# Matching a Mixed Surface: A Worked Example on an ATP-Dependent Zinc Protease

A small helical protein that must grip the ATP-dependent zinc protease from Nitrosomonas sp. faces a surface of mixed character. Greasy side chains lie close to acidic and basic ones, and stretches of exposed backbone offer hydrogen bonds to any partner that can reach them. A binder therefore has to bury oil against oil, place its charges with care, and fit its bulk into limited space. The starting point here is a 63-residue minibinder built from three helices. Every structure and every binding outcome below is computed, not measured, and any of them may be mistaken.

Target sequence: MLEKNDSENLPEAIQDSAKKTCSCDSNLDEETKKKLSDITETRTKTLLGGIENVFLDPPGMEFSARIDTGAQTSSLNALDIVEFERDGKPFVKFNLIHPFTGDKLELTRRLRRHVRIKGRGGRESHRRPVVKIRVVLADIDEQINFTLEDRSRFKHQILIGRNLLQDLAIVDVSRRNVATPKTENSDTASEIK

Starting binder sequence: SPSALEQAAYRFLRKYARLLKFGGGVRNVRFLARKRFKEYGIEKLFDEFMEIFMKVYREAKAQ

Structure prediction before any mutation:
Amino acid sequence: MLEKNDSENLPEAIQDSAKKTCSCDSNLDEETKKKLSDITETRTKTLLGGIENVFLDPPGMEFSARIDTGAQTSSLNALDIVEFERDGKPFVKFNLIHPFTGDKLELTRRLRRHVRIKGRGGRESHRRPVVKIRVVLADIDEQINFTLEDRSRFKHQILIGRNLLQDLAIVDVSRRNVATPKTENSDTASEIK
Amino acid sequence: SPSALEQAAYRFLRKYARLLKFGGGVRNVRFLARKRFKEYGIEKLFDEFMEIFMKVYREAKAQ
């Protein structure tokens, strides 16, 4: 909510001081103005830690993710996976797990394809559905493929692989939350509005 | 005409509007902005930028 009241709360003495200092351009050199004009441009690859917070849409929420340069594709913890057809097109329905409440969050997505996940020794394979989901990770905003699998046993429900990282990121595996703030339970609940 | 900082605030708002819709909203934009101002070597301007950004953001949201 934008507030007109912000300007009305200023005493006149403060308003005079604000006017005297409001001309940031008169105090900025041209190099600084150039930097400000370019401030939204990516100059280098994004530096990520081995763990970062990512936003997935759907479901419109943040999750902690393992950043894994050793993985070609990305994976998403999904339970109760059901494939079906509607109007001749394949879909998949599945549950995500809310990172703080544990509640199931049901999603339906177009089924893009299946991939084979090799079992032990490569003798047994399991086919996993692939869906496309929008990922926002720091200044990266992309729709990418996720392999759906039961990852309930892992600490991080999302694995981000090279299908996001290629050409966009450098990963320092010894650090965490380099590019994204840590998510806390109370912060997530209070800021959802 | 808007100042250089105000113009930067409009650019941030336009480019990163979707980050503001998420649960971490302003926190995510603040974190990104601090990082960018540091990368460009103008981090001394970060606090003033954020004050202006929040004013611009609130005005845009009211519309």
């Amino acid at each position: 909510m934008l507030e007109k009241n912000d300007s009305e709360n200023l005493p006149e003495a403060i308003q005079d001081s604000a006017k005297k200092t409001c001309s940031c351009d008169s105090n900025l050199d041209e190099e600084t103005k150039k930097k400000l004009s370019d401030i939204t441009e990516t100059r280098t690859k994004t530096l990520l830690g081995g763990i970062e917070n990512v936003f997935l849409d759907p479901p419109g929420m943040e999750f902690s993710a393992r950043i894994d340069t050793g993985a070609q594709t990305s994976s998403l913890n999904a339970l109760d996976i059901v494939e079906f057809e509607r109007d001749g097109k394949p879909f998949v329905k599945f549950n995500l797990i809310h990172p703080f409440t544990g509640d199931k969050l049901e999603l339906t997505r177009r089924l893009r394809r299946h991939v084979r996940i090799k079992g032990r020794g490569g003798r047994e394979s399991h086919r996993r559905p692939v869906v496309k989901i929008r990922v926002v990770l720091a200044d990266i905003d992309e729709q990418i493929n996720f392999t759906l699998e039961d990852r309930s046993r892992f600490k991080h429900q999302i694995l981000i692989g090279r299908n996001l990282l290629q050409d966009l990121a450098i990963v320092d595996v010894s650090r965490r939350n380099v590019a994204t703030p840590k998510t806390e339970n109370s912060d997530t609940a209070s800021e959802i509005k | 005409s808007p100042s250089a900082l105000e113009q930067a605030a409009y650019r941030f708002l336009r480019k990163y509007a979707r980050l503001l819709k998420f649960g971490g909203g302003v926190r995510n934009v603040r974190f990104l902005a601090r990082k960018r101002f540091k990368e460009y070597g103008i981090e001394k301007l970060f606090d003033e930028f954020m004050e202006i950004f929040m004013k611009v953001y609130r005005e845009a949201k009211a519309q």

In the starting model, binder helix 1 runs along target residues Asp25, Leu36, Ile39 and Thr40, and reaches Val136. Helix 2 crosses the target's Glu62, Asp139 and the loop from Val178 to Lys182. Helix 3 adds contacts with target Leu28, Lys35 and Leu36. In each round, substitutions are made in the best design so far, called the reference.

## 1. N28Y and Y40I

In terms of binding, N28Y with Y40I is predicted to be an improvement over the reference, and the pair is carried forward. Both positions lie on binder helix 2. Asn28 hydrogen-bonds to target Glu62; Tyr28 instead bonds to the backbone of Asn53 and Ala138 and lies against Phe55, Ala138, Thr180 and Pro181. At position 40, the binder's backbone hydrogen bond to Lys35 survives, while the tyrosine's side-chain bonds to the backbone of Asp38 and Glu41 disappear. Ile40 keeps contact with Lys35 and Ile39. The whole pose also shifts, so the gain cannot be assigned to either substitution.

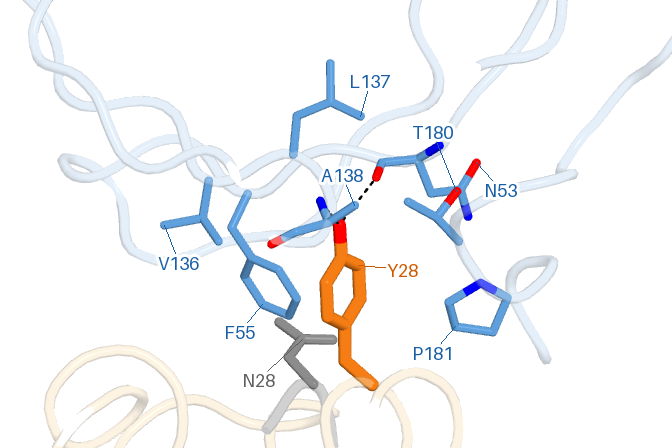
Close-up of N28Y, with the old side chain in gray, the new one in orange, and target residues including Asn53, Phe55, Ala138, Thr180 and Pro181 in blue. Dashes in these pictures mark polar contacts in a single prediction; only those that persist from model to model count as bonds in the text.

## 2. Y28L and L45V

Annotation for Y28L with L45V: strongly affinity-reducing, by prediction. The reference stays as it was. Tyr28 of the binder has its backbone-directed hydrogen bonds and its contacts around target Phe55 and Pro181; Leu45, on helix 3, rests on target Leu28. The model gives no dependable placement for the double variant, so its new contacts cannot be read. Leucine has no polar group with which to replace tyrosine's hydrogen bonds, which may contribute, but the shortened side chain at position 45 could matter too.

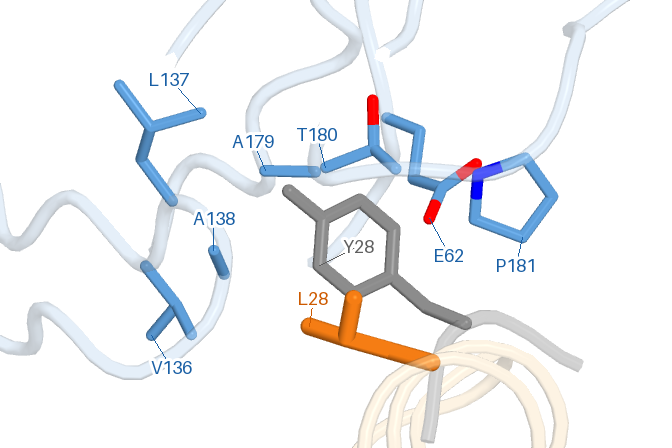
Close-up of Y28L, with target residues including Glu62, Ala138, Thr180 and Pro181.

## 3. R14A and F31Y

For the variant carrying R14A and F31Y, binding to the target probably deteriorates, and the reference is kept. Arg14, on helix 1, has no lasting contact with the target before or after the change. Phe31, on helix 2, sits against target Ala179, Thr180 and Pro181; Tyr31 keeps the last two but loses Ala179. Elsewhere, the salt bridge between binder Arg18 and target Asp57 is lost. Tyrosine's added hydroxyl may suit this largely nonpolar contact less well than plain phenylalanine, though the round does not separate the two substitutions.

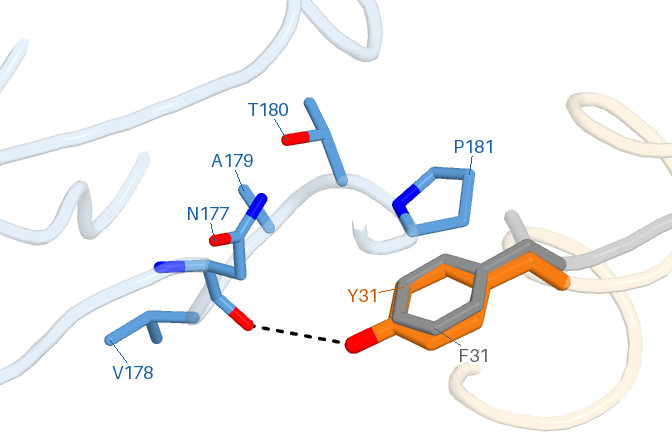
Close-up of F31Y, with target residues Asn177, Val178, Ala179, Thr180 and Pro181.

## 4. R27E and I40L

After R27E and I40L, the binder is predicted to hold on to the target more loosely than the reference does, so neither is adopted. Arg27, on helix 2, forms a salt bridge with target Glu62, lies against Pro181 and hydrogen-bonds to the backbone of Lys182. Glu27 retains none of this. At position 40, leucine preserves the backbone hydrogen bond to Lys35 and the contact with that residue, but loses Ile39. A plausible reason for the loss is charge: R27E puts a negative side chain where a positive one had faced an acidic residue. The share due to I40L remains unknown.

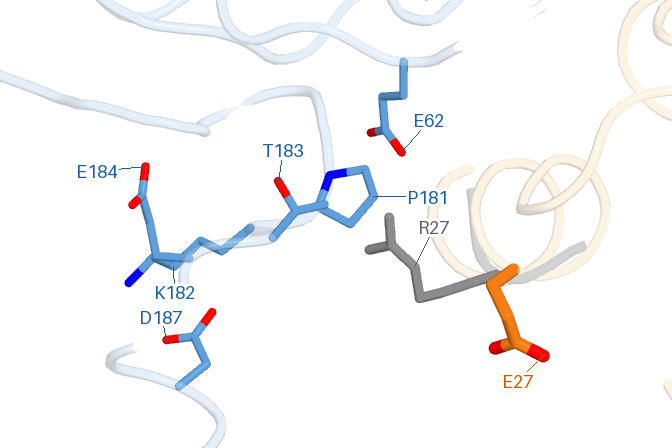
Close-up of R27E, with target residues including Glu62, Pro181, Lys182 and Glu184.

## 5. I42V and E59R

The predicted outcome of I42V with E59R for engagement of the target is a loss, and the reference stands. Both residues are on binder helix 3. Ile42 lies against target Lys35 and Leu36, whereas Val42 only grazes them, along with Thr32. Residue 59 has no steady contact with the target as either glutamate or arginine. Valine is smaller than isoleucine, so thinner packing is a reasonable explanation, although an indirect effect of reversing the charge at position 59 cannot be excluded.

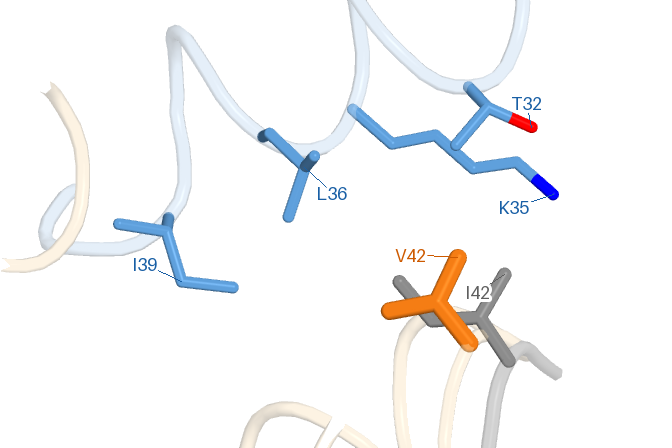
Close-up of I42V, with target residues Thr32, Lys35, Leu36 and Ile39.

## 6. S3A and F31W

When S3A and F31W are introduced, the complex with the target is predicted to be much weaker, and the reference is retained. Ser3, in the loop before helix 1, touches target Thr21; Ala3 touches Cys24 instead. On helix 2, Trp31 keeps the contacts of Phe31 with Ala179, Thr180 and Pro181 and even adds Val178. The listed contacts therefore do not explain so large a drop. Tryptophan's greater size may carry a cost that a contact list does not show, but S3A is also present.

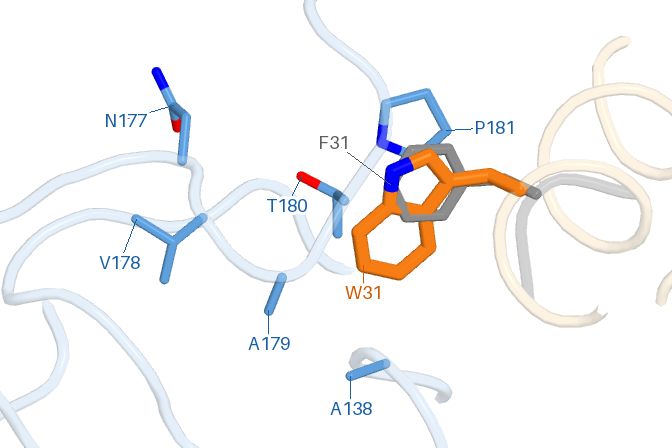
Close-up of F31W, with target residues including Val178, Ala179, Thr180 and Pro181.

## 7. R11K and L19E

In terms of binding, R11K with L19E is predicted to be a large step backward from the reference, which is unchanged. Both positions are on binder helix 1. Arg11 touches target Ser37 and hydrogen-bonds to its backbone, while Leu19 is buried against target Phe55 and Val136. No trustworthy pose emerges for the variant. L19E places a negative charge beside two nonpolar side chains, a likely source of trouble; R11K keeps the positive charge, but its own effect is not isolated.

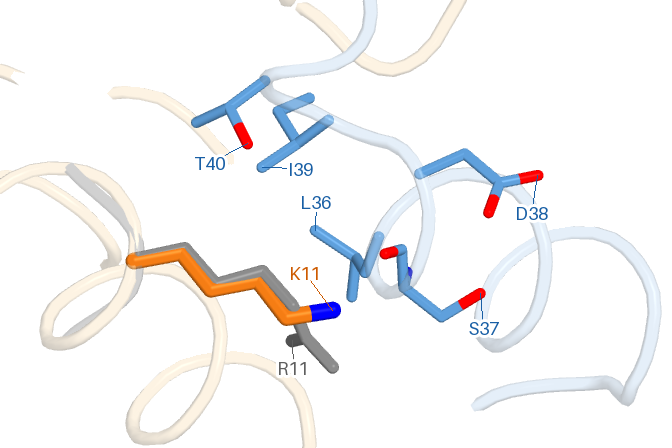
Close-up of R11K, with the variant laid onto the earlier design's pose, and target residues including Leu36, Ser37, Ile39 and Thr40.

## 8. A8M

Annotation for A8M: strongly affinity-reducing, as modelled. The reference remains in place. Ala8, on binder helix 1, makes only light contact with target Leu36 and Ile39. It might look like an invitation to fill space with a longer nonpolar side chain, yet the methionine variant has no reliably predicted pose. Since this is the only substitution, the loss belongs to it. The likeliest reading is that the helix lies too close to the target here to admit the extra bulk.

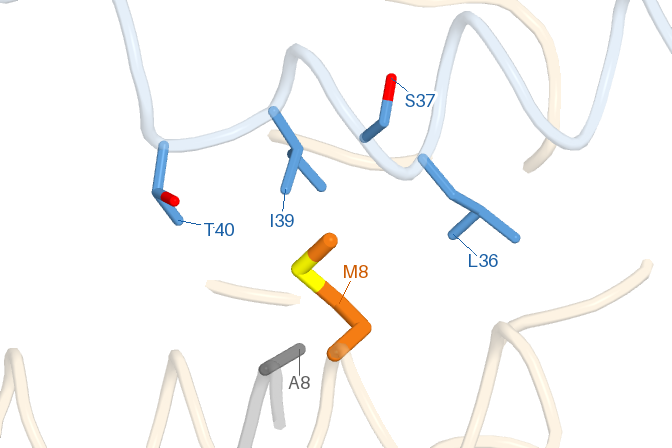
Close-up of A8M, with target residues Leu36, Ser37, Ile39 and Thr40.

## 9. Y16F and G23Q

For the variant carrying Y16F and G23Q, binding to the target probably improves, and it becomes the new reference. Residue 16, on helix 1, brushes target Ala138 and Asp139 both as tyrosine and as phenylalanine. Gly23, in the loop after that helix, lightly touches Phe55 and Ile192; Gln23 touches only Phe55. Binder Arg11 also gains contact with Ile39. These changes are too small to account for the improvement with any confidence, and the two substitutions cannot be told apart.

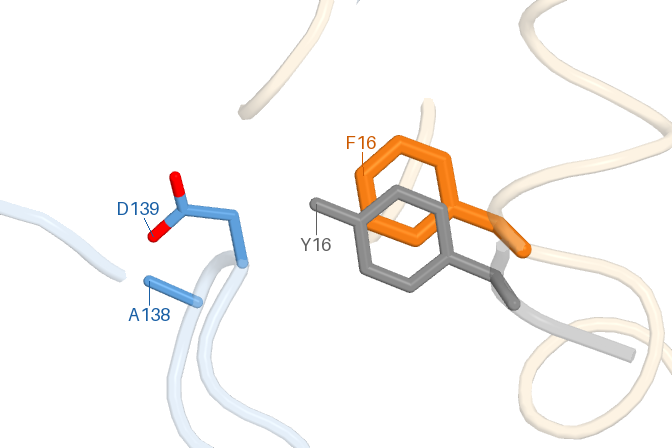
Close-up of Y16F, with target residues Ala138 and Asp139.

## 10. R14K and F22L

After R14K and F22L, the binder is predicted to hold on to the target about as tightly as the reference does, so the reference is not replaced. Position 14, on helix 1, has at most a fleeting touch on target Gln15, which lysine loses. Phe22, in the loop after the helix, lies against target Phe55, Asp57 and Gly60; Leu22 keeps the first two. Binder Lys15 gains a salt bridge with Asp139. Leucine is still nonpolar, and the new charge pair may offset the smaller contact.

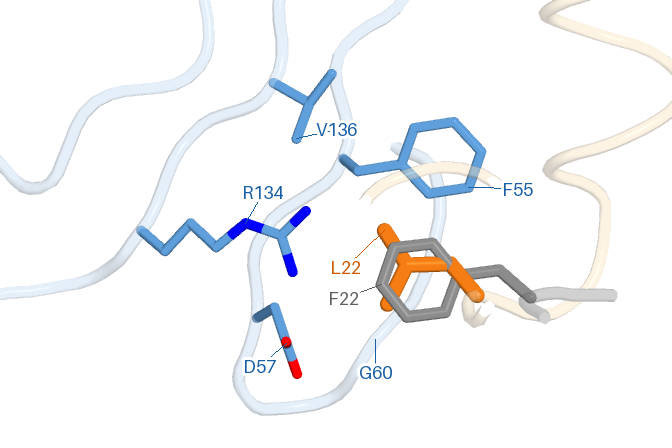
Close-up of F22L, with target residues including Phe55, Asp57, Gly60 and Val136.

## 11. K21R

The predicted outcome of K21R for engagement of the target is no change, and the reference stays. Lys21, near the end of binder helix 1, lies against target Asp6 and Ser7. Arg21 leaves them and lightly touches Asp57. The positive charge is conserved and an acidic neighbor is exchanged for another, which fits the neutral result.

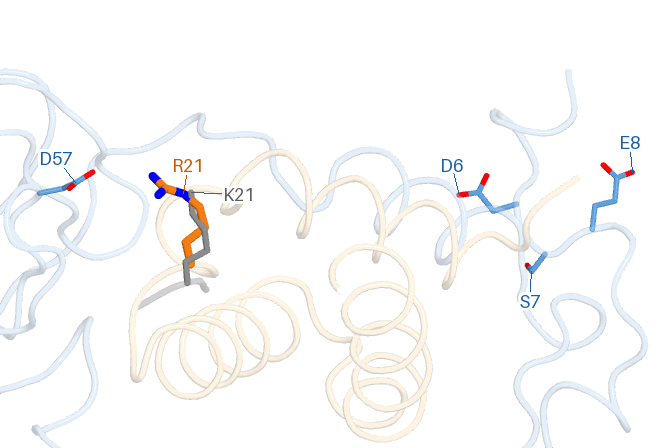
Close-up of K21R, with target residues Asp6, Ser7, Glu8 and Asp57.

## 12. R18E and R36L

When R18E and R36L are introduced, the complex with the target is predicted to be far weaker, and the reference is kept. Arg18, on helix 1, lies close to target Arg134, a pairing of like charges that glutamate might be expected to relieve. Arg36, on helix 2, touches Ile39 and hydrogen-bonds to the backbone of Ile39 and Glu41. The variant yields no pose firm enough to interpret. Leucine cannot supply the side-chain hydrogen bonds of Arg36, which may outweigh any relief at position 18, but the pair leaves this unproven.

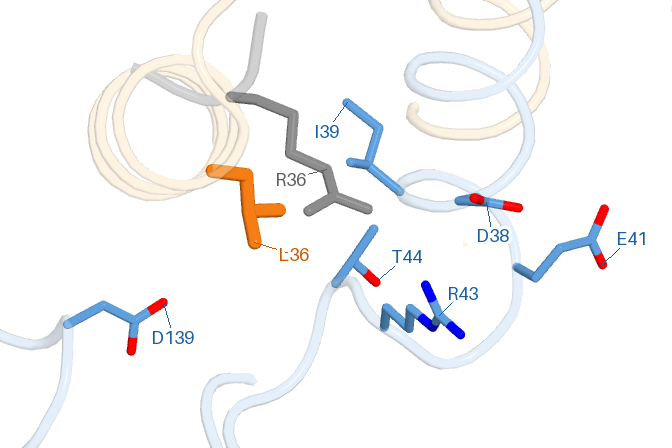
Close-up of R36L, with target residues including Asp38, Ile39, Glu41 and Asp139.

## 13. P2M and F22L

In terms of binding, P2M with F22L is predicted to be neither a gain nor a loss relative to the reference, which carries on. Pro2, in the loop at the binder's start, barely reaches target Lys20 and Thr21, and Met2 makes no steady contact. Leu22 again keeps Phe55 and Asp57 while giving up Gly60, and Lys15 again pairs with Asp139. F22L has now appeared with two different partners to the same neutral effect, which suggests that this position accepts either nonpolar side chain.

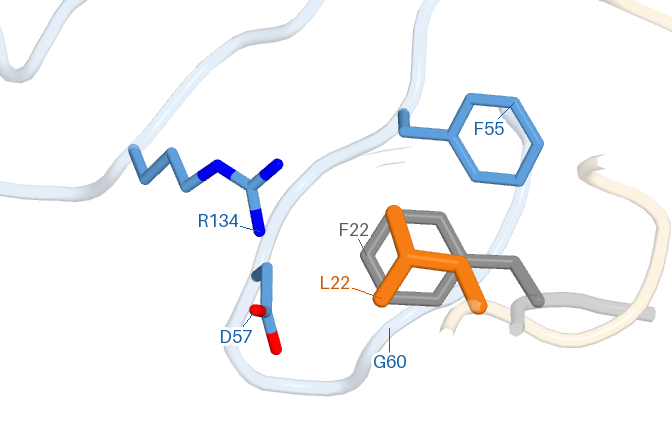
Close-up of F22L, with target residues Phe55, Asp57, Gly60 and Arg134.

## 14. Y28N

Annotation for Y28N: affinity-enhancing, by prediction. It becomes the new reference. The substitution restores the starting residue on binder helix 2. Tyr28 loses its hydrogen bonds to the backbone of Asn53 and Ala138; Asn28 bonds to Glu62 and retains contact with Phe55 and Pro181. The pose shifts, Phe22 gains Val136, and Phe31 gains Val178, while Lys35 of the binder loses Ala179. A small polar side chain beside an acidic residue may suit this spot better than a bulky aromatic one. The result also makes N28Y an unlikely source of the first round's gain, though the surroundings have changed since.

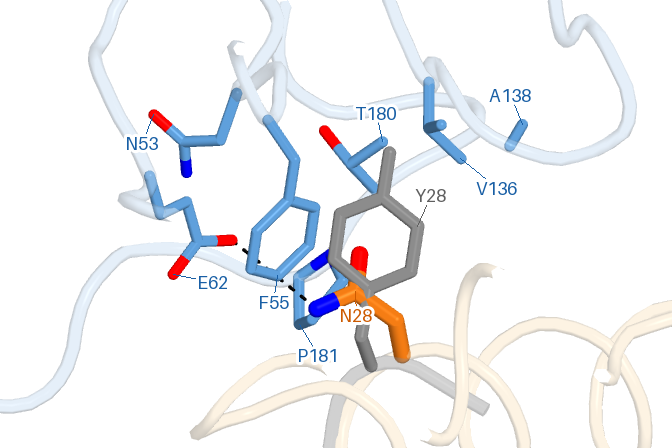
Close-up of Y28N, with target residues including Asn53, Phe55, Glu62, Ala138 and Pro181.

## 15. S3R and A4L

For the variant carrying S3R and A4L, binding to the target probably deteriorates sharply, and the reference is unchanged. Ser3 only skims target Asp25, while Ala4, at the start of helix 1, makes a backbone hydrogen bond to that same residue. The variant cannot be placed with confidence. Both new side chains are much larger than the old ones, so crowding is a plausible cause, but which of them is responsible stays open.

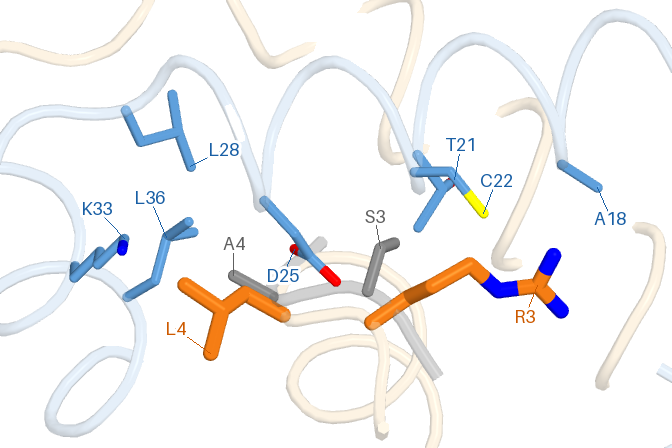
Close-up of S3R and A4L, with target residues including Thr21, Asp25, Lys33 and Leu36.

## The final design

The best design is the one reached with Y28N. It differs from the start by Y16F, G23Q and Y40I, and is predicted to bind far better than the start.

Final binder sequence: SPSALEQAAYRFLRKFARLLKFQGGVRNVRFLARKRFKEIGIEKLFDEFMEIFMKVYREAKAQ

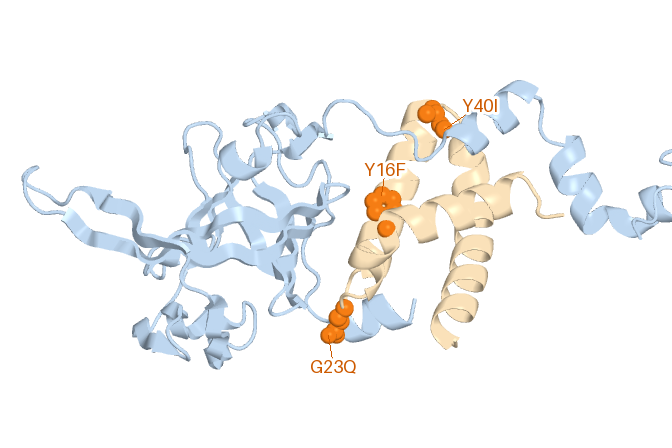
The whole final complex, with the target in pale blue, the binder in pale orange, and the side chains that differ from the start shown as orange spheres.

## What this target wants from a binder

The predictions favor a nonpolar core with polar anchors around it. Binder Leu19 and Phe22 cover target Phe55 and Val136; leucine also appears acceptable at position 22, whereas a charge at position 19 is best avoided, with the caution that L19E was tried only alongside R11K. Phenylalanine is favored at position 31 against the Val178 to Pro181 loop, since the variants with tyrosine and tryptophan both fare worse, each with a second substitution present. Isoleucine is the favored choice at positions 40 and 42, near Lys35, on similarly shared evidence.

Among the polar positions, Arg27 and Arg36 reach target backbone, and the variants that remove them lose predicted binding, though never as single changes. Asparagine at position 28, beside Glu62, rests on firmer ground, because Y28N was tested alone. So does the need for a small residue at position 8: A8M alone is enough to spoil the predicted complex. Position 4 may be similarly confined.

The broader lesson is to match character before adding size. On this surface, the predictions favor nonpolar side chains against Phe55, Val136 and Leu36, hydrogen-bonding groups where backbone or Glu62 is within reach, and restraint where helix 1 runs close to the target.